Mutating a nanobody against the thiosulfate sulfurtransferase GlpE

Target, GlpE from Clostridia: MFQIETISAKMLDYYVERSDAVIIDLRDPAAYRRGHVRNAVNIPYRELEEYLEKKQDQKYHFPKDKLLIFYCDRGGASMQAARSLARQGCRTRSVIGGFAAYRGRNLVRG

Starting nanobody (both chains are numbered sequentially): QVQLQESGGGLVQAGGSLRLSCAASGNIAIIIRMGWYRQAPGKEREFVASISGLGTIDYADSVKGRFTISRDNAKNTVYLQMNSLKPEDTAVYYCAVVFLGGGPNGLIDLYWGQGTQVTVSS

Here is the predicted structure of the unmutated complex.
């Protein structure tokens, strides 16, 4: 069993500019466009699940040399994503309270 | 290393059509999403259209019914067919790709093209 490390939504601003972290927004594309953390990469959770299920048939790996920081709307899906990638040996964090808790200075649209 | 090659921009009269292409090449294992954004002078960059690797298509309301996004998976290329062009479509159009790299380290990244100018005269 993996213990999944979490971070507060406030910490997202620290990671926005870091080259050793990737912020992943798990919400649907419309929600992402209405507002997201700058530099977050949008991979909707449903699509992420499909990529993970197909892993056995394709020779690809998620980054192990970067911290993968997942957020969703309120935190549920990001815990599952963080757990799934941690089982593959990735370093992961889930954002407590999701995007709904984010009040930082790196809110962008698009 | 990934490269984006955009083409198809230019000058067209209102009501005309243009077709943009963006080909992604390099060490790519999976394209998660490809799409188009645009930026007019003095305005923020705005979303135009995207297509995911699983086939989900999304459009900005301002282009629905006039623009069609499509993808050739074998060539890692996305196309934007722009019909019934209006002067307000004038902008630099940027291709954007979210991908997972094919190398042993795995890479998740978002790449932007250099942009291609679309000018619609009235």
């Amino acid at each position: 069993m993996f213990q999944i490390e979490t971070i507060s939504a406030k910490m997202l601003d620290y990671y926005v500019e870091r080259s050793d972290a990737v912020i992943i927004d798990l919400r649907d594309p419309a929600a992402y466009r209405r507002g997201h953390v700058r530099n977050a990469v949008n991979i909707p959770y449903r699509e992420l699940e499909e990529y993970l299920e197909k892993k056995q048939d394709q020779k690809y790996h998620f980054p192990k040399d970067k911290l993968l920081i997942f957020y969703c709307d309120r935190g549920g899906a990001s815990m599952q994503a963080a757990r799934s990638l941690a089982r593959q040996g990735c370093r992961t964090r889930s954002v407590i309270g999701g995007f709904a808790a984010y009040r930082g200075r790196n809110l962008v649209r698009g | 290393q990934v490269q984006l090659q955009e083409s198809g921009g230019g000058l067209v009269q209102a009501g005309g059509s243009l077709r943009l292409s963006c080909a992604a090449s390099g060490n790519i294992a999976i394209i998660i999403r490809m799409g188009w954004y645009r930026q007019a002078p003095g305005k923020e960059r705005e979303f135009v259209a995207s297509i995911s690797g699983l086939g989900t298509i999304d459009y900005a309301d301002s282009v629905k019914g006039r623009f069609t996004i499509s993808r050739d998976n074998a060539k890692n290329t996305v196309y934007l067919q722009m019909n019934s062009l209006k002067p307000e479509d004038t902008a630099v159009y940027y291709c954007a790709v979210v991908f997972l790299g094919g190398g042993p380290n795995g890479l998740i990244d978002l790449y932007w093209g250099q942009g291609t100018q679309v000018t619609v005269s009235s």

The structures and binding outcomes described here all came from computational prediction, and none was measured.

1. The mutation I30->L, in CDR1, gave a higher predicted affinity than the starting design. Both side chains packed against the target's Y51 and Y60, but with leucine present, the backbones of binder I32 and G53 gained hydrogen bonds to Y51. Leucine branches one carbon farther from the backbone than isoleucine, which may have let the loops settle better around this tyrosine. This mutant became the baseline.

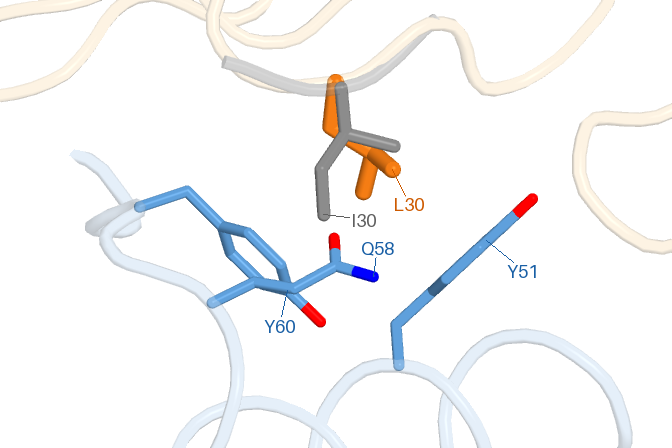
I30->L beside target Y51, Q58 and Y60, with the old side chain gray, the new one orange and target residues blue. The close-ups each come from a single predicted structure, whose polar contacts are dashed; a bond that most other predictions lack is treated as absent in the text.

2. With R33->F in CDR1 and L100->F and P104->H in CDR3, the nanobody was predicted to bind far worse than the baseline. No reliable pose emerged. Binder R33 had formed a salt bridge with target E47, which phenylalanine cannot do, while L100 had rested against target Y60 and F62, where a ring might not fit. P104 had only grazed target H61. The three effects could not be separated.

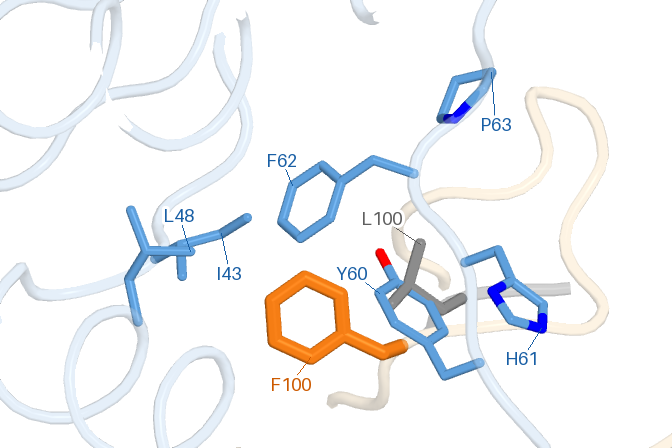
L100->F with target residues including Y60, H61 and F62.

3. The mutant carrying R33->N, L54->G and I108->M was far inferior by the score and could not be placed with confidence. Asparagine lacks the charge that had paired with target E47. Glycine removed the CDR2 side chain that had lain across target E47, E50 and Y51, and flexible methionine replaced a branched CDR3 residue seated on target V22, V41, F62 and P63. Any of these could have mattered.

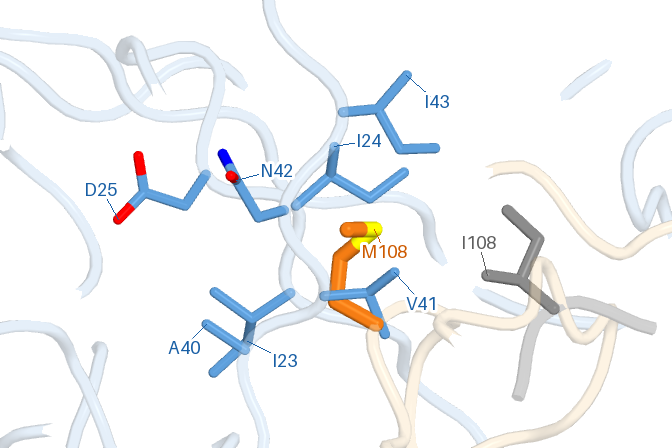
I108->M near target I24, V41 and I43, with the mutant laid onto the baseline pose.

4. Combining L30->I, I32->T and I108->L lowered predicted affinity greatly. In CDR1, I32 had packed against target I43 and Y51, whereas the smaller, polar threonine merely brushed E47. Binder residues 32 and 53 lost their backbone hydrogen bonds to Y51, and L54 came off that ring. I30 touched target Y51 and Q58 but not Y60, and L108 reached only V41 and I43. Binder R33 gained packing on target P29, and L100 on Y51, but these apparently did not offset the disruption.

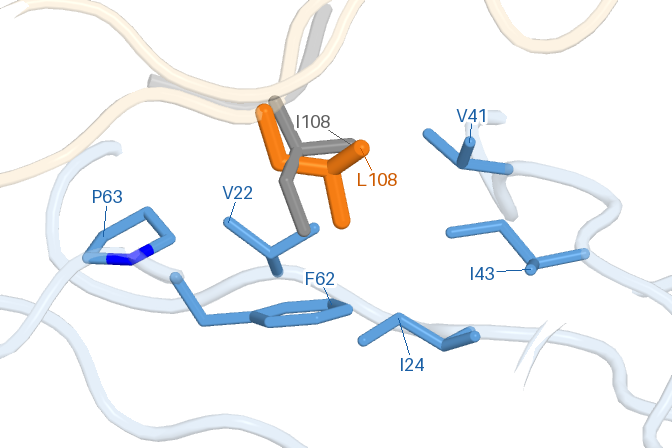
I108->L among target V22, I24, V41, I43, F62 and P63.

5. The mutations L54->V, L100->E and G103->S together were predicted to bind much worse, and the pose was uncertain. Valine shortened the side chain that had spanned target E47, E50 and Y51. Glutamate put a charge where leucine had met the rings of target Y60 and F62, a plausible cost because burying a carboxylate strips away its water. G103, in CDR3, had made only a passing contact with target H61.

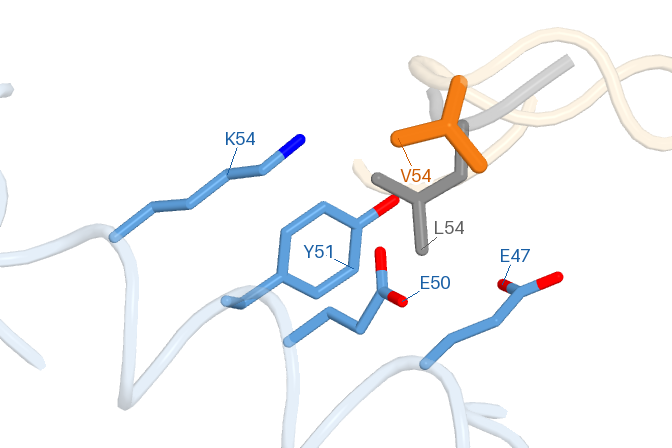
L54->V beside target E47, E50, Y51 and K54, superposed on the baseline pose.

6. For G53->Y and D58->Q in CDR2, with N105->L in CDR3, predicted affinity was far lower. No dependable complex was obtained. Glutamine could not keep the salt bridge between binder D58 and the target's own R33. G53 and N105 had used their backbones to hydrogen-bond to target Y51 and the backbone of K64, respectively. New side chains leave those backbone atoms in place, but might have moved them out of reach.

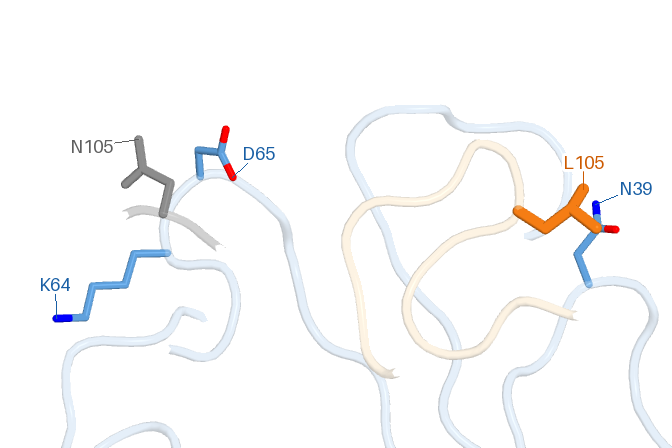
N105->L near target N39, K64 and D65, shown on the baseline pose.

7. The single mutation L30->V was inferior to the baseline by the score. Valine still touched target Y51 but no longer reached Y60. In CDR2, G53 lost its hydrogen bond to Y51 and L54 lost its packing on the same residue. A side chain that bridges both tyrosines therefore seemed to help the neighboring loop as well.

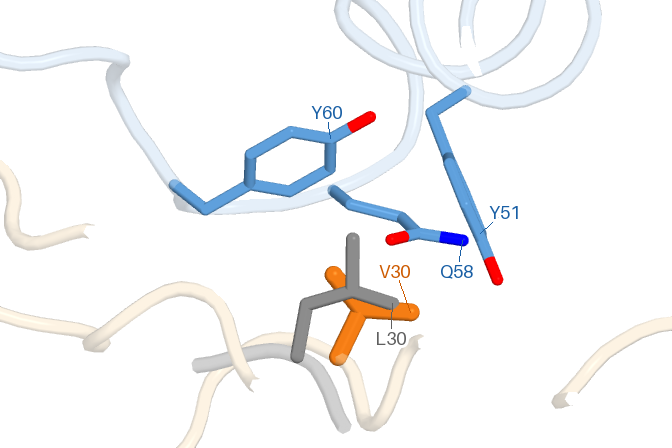
L30->V with target Y51, Q58 and Y60.

8. A mutant with A29->W, I32->K and I108->L was predicted to bind far worse and had no trustworthy pose. In CDR1, the small A29 had sat against target Y60, where tryptophan would need much more room. Lysine brought a charge to the nonpolar contact with target I43 and Y51, while the change at 108 kept a hydrophobic residue of equal size. The first two looked more disruptive chemically, though neither was tested alone.

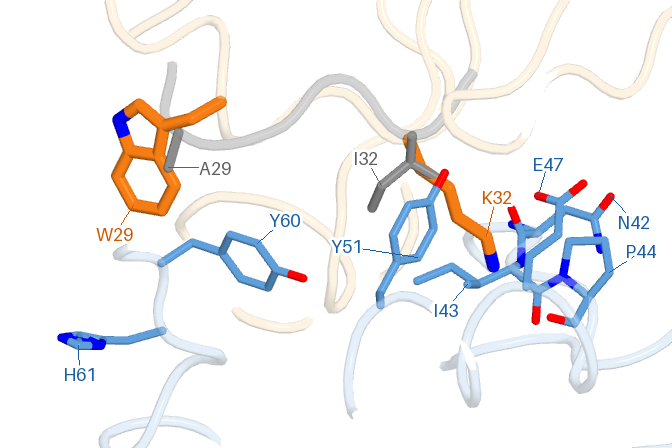
A29->W and I32->K near target I43, E47, Y51 and Y60, overlaid on the baseline pose.

9. Predicted affinity fell sharply with A29->W, L54->F and D58->V. The binder's placement was unresolved, so only the old contacts offered clues. Large rings replaced the side chains lying against target Y60 and against E47, E50 and Y51, and valine removed the charge paired with target R33. Crowding, the missing salt bridge or both may have been responsible.

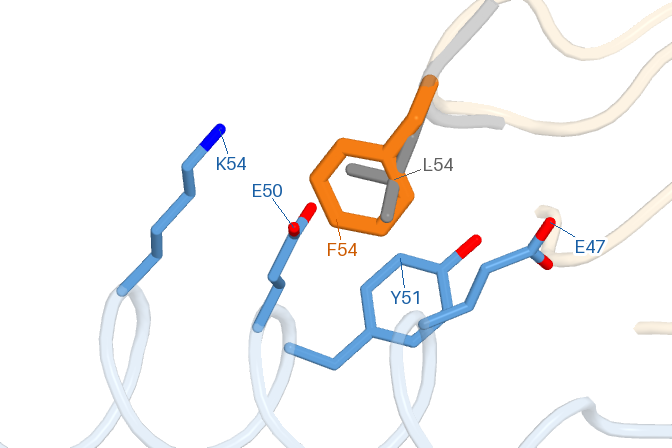
L54->F next to target E47, E50, Y51 and K54.

10. The combination of L30->M, G103->Q and L107->M was inferior by the score. Methionine at 30 kept target Y51 but lost Y60, as valine had. Q103 packed on Y60, where glycine had only skimmed H61. At the edge of the CDR3 contact, L107 had lightly touched target P63 and K66, and M107 retained just the touch on P63. The new glutamine contact was evidently not enough to make up for the other changes.

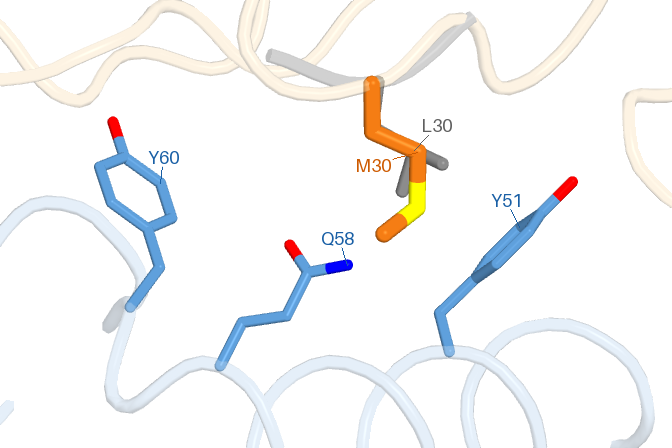
L30->M beside target Y51, Q58 and Y60.

11. G106->S, in CDR3, left predicted affinity about the same. Glycine had been in marginal contact with target H61 and P63, and serine formed a hydrogen bond to the backbone of H61. Such a bond may gain little when it replaces bonds to water. The baseline kept its glycine.

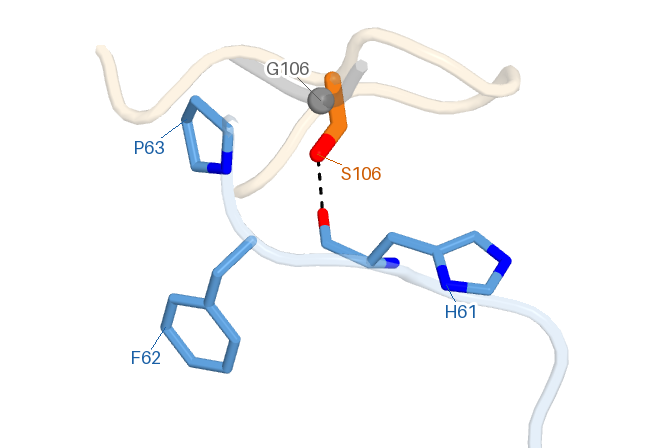
G106->S near target H61, F62 and P63.

12. With R33->L, G103->R and G106->R, the mutant was much inferior by the score and yielded no convincing pose. Leucine could not pair with target E47. The two glycines, which had scarcely contacted target H61 and, for G106, P63, became long cationic residues. These may have crowded the loop or been repelled by nearby target K66, although the lost salt bridge was an equally possible cause.

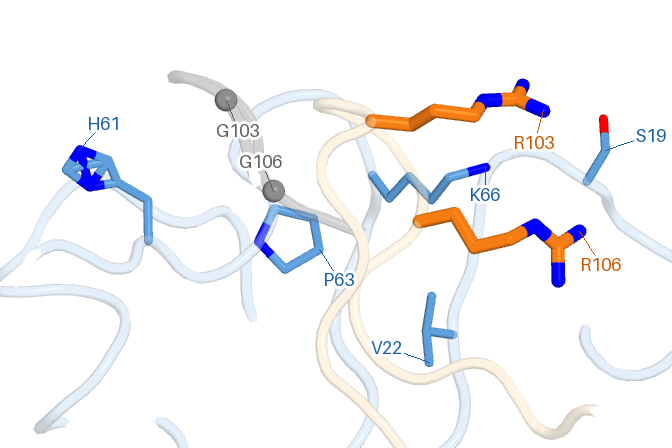
G106->R and G103->R near target H61, P63 and K66, placed on the baseline pose.

13. G53->H on its own was predicted to bind worse. The glycine backbone had hydrogen-bonded to target Y51, whereas histidine made only faint contact with it, and the adjacent binder L54 stopped packing on the ring. Having no side chain probably allowed this part of CDR2 to approach the tyrosine closely.

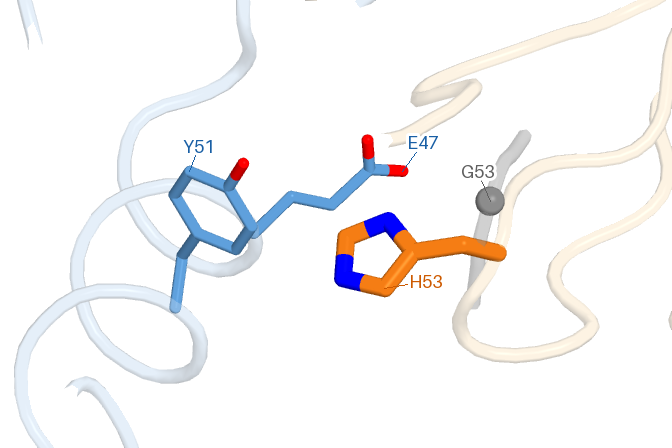
G53->H beside target E47 and Y51.

14. The mutations L30->I, N105->S and L107->G lowered predicted affinity. Isoleucine still met target Y51 and Y60, but the hydrogen bond from binder G53 to Y51 disappeared, mirroring mutant 1. S105 lacked the backbone bond to target K64 and only grazed P63 and D65, while G107 lightly touched H61 and P63. Binder I108 also lost target V22. The reversal at 30 may have sufficed, but CDR3 appeared to loosen too.

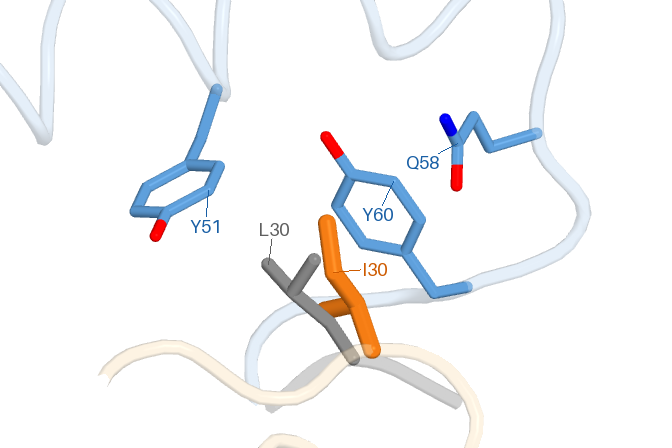
L30->I with target Y51, Q58 and Y60.

15. The L30->R mutant was predicted to bind worse than the baseline. Arginine held target Y60 but not Y51, and the pose shifted. Binder A29 left Y60, and I32 lost both its packing on I43 and its hydrogen bond to Y51. New contacts arose between binder L54 and target R46, L100 and Y51, and the G106 backbone and Y60. A long, charged residue seemed a poor substitute for leucine across the two rings.

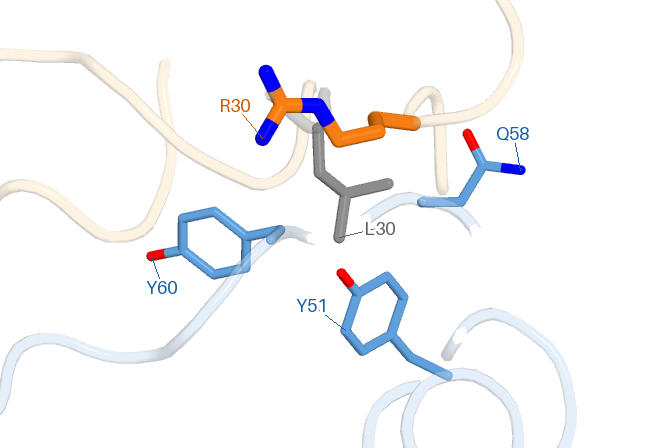
L30->R near target Y51, Q58 and Y60.

16. R33->G, V98->I and L107->I together gave a far lower predicted affinity, with no well-defined pose. The CDR3 mutations were conservative: V98 had packed on target V41, and L107 had been peripheral, near P63 and K66. Glycine at 33 both abolished the salt bridge to target E47 and made CDR1 more flexible. It was the likeliest cause on chemical grounds, but was not isolated.

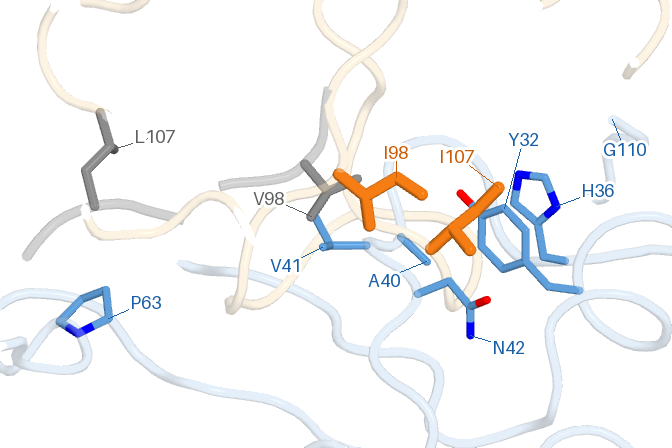
L107->I and V98->I near target V41, N42 and P63, with the mutant set on the baseline pose.

17. The mutant with I32->L, G106->A and I108->L was superior to the baseline by the score. L32 preserved the packing on target I43 and Y51 and the backbone bond to Y51, and A106 stayed in light contact with H61 and P63. L108 gave up target V41 but added I24 and I43, while keeping V22, F62 and P63. Binder N105 also came to rest on target D65. A better fit at 108 was plausible, yet the same leucine had appeared in mutants 4 and 8, so the gain could be assigned only to the set. All three mutations entered the baseline.

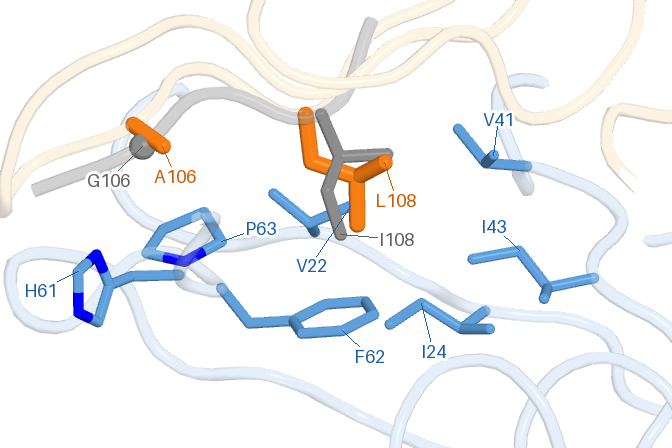
I108->L and G106->A with target V22, I24, V41, I43, H61, F62 and P63.

18. L108->V reduced predicted affinity relative to the new baseline. Valine touched only target V41 and I43, giving up V22, I24, F62 and P63, and the pose moved. Binder L30 lost Y60, and L32 lost both its packing and its hydrogen bond with Y51. Binder R33 gained contacts with target P29 and N42, as did L54 with R46. Leucine's extra reach into this hydrophobic patch probably helped position the whole nanobody.

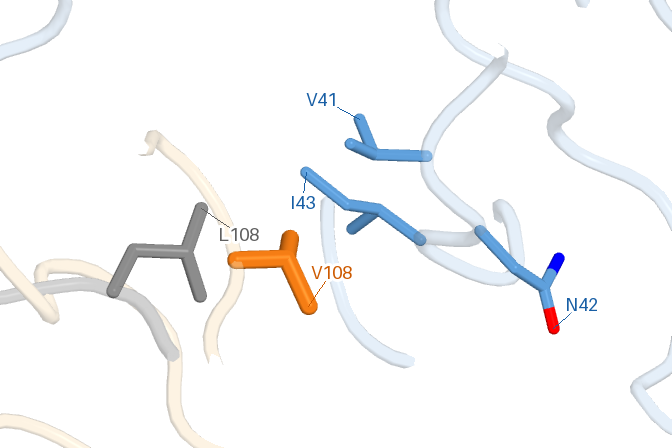
L108->V near target V41, N42 and I43, with the previous binder laid onto the new pose.

19. With R33->N, G103->V and A106->I, the nanobody was predicted to bind far worse. N33 hydrogen-bonded to the backbone of target N42 in place of the salt bridge to E47. V103 made no lasting contact, whereas I106 packed on target H61, F62 and P63, and framework Y37 gained a hydrogen bond to the backbone of target G110. However, binder G53 and L54 lost Y51, and N105 lost D65. The added contacts apparently could not replace the old ones, and the baseline stood.

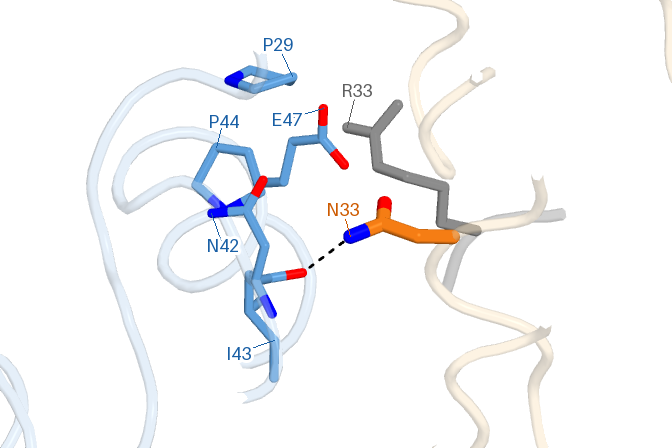
R33->N among target P29, N42, I43, P44 and E47.

The best design was mutant 17, which differed from the start by I30->L, I32->L, G106->A and I108->L. It was predicted to bind far better than the starting nanobody, and its interface was modelled with confidence.

Final sequence: QVQLQESGGGLVQAGGSLRLSCAASGNIALILRMGWYRQAPGKEREFVASISGLGTIDYADSVKGRFTISRDNAKNTVYLQMNSLKPEDTAVYYCAVVFLGGGPNALLDLYWGQGTQVTVSS

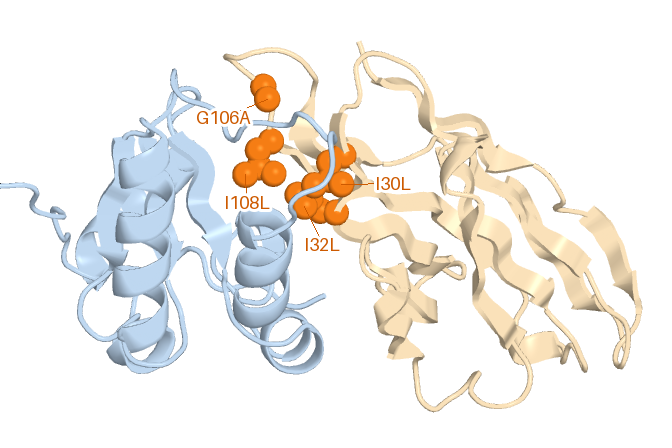
The final complex, with the target pale blue, the binder pale orange and side chains that differ from the start as orange spheres.

The predictions favored a binder that enclosed target Y51 and Y60 with moderately sized aliphatic side chains. Leucine at 30 bridged both rings, supported by a small A29, by L32 on target I43 and Y51, and by L54 on E47, E50 and Y51. Glycine at 53 suited a close backbone approach to Y51. In CDR3, the preferred design placed L108 on the patch formed by target V22, I24, I43, F62 and P63, with V98 on V41 and L100 on Y60 and F62.

It also kept two salt bridges: binder R33 to target E47, which accepted hydrogen bonds from binder S52 and T56 as well, and binder D58 to target R33. Every mutant that replaced either charged binder residue was predicted to bind far worse, although each carried other mutations. Framework Y37 and F47 added packing on target G110 and R33, and position 106 tolerated small residues.

The predictions argued most directly against valine at 30 or 108, isoleucine or arginine at 30, and histidine at 53. Less certainly, they disfavored polar or charged residues at 32 and 100 and large rings at 29, 54 and 100. Extra contacts elsewhere did not rescue designs that had loosened their hold on target Y51.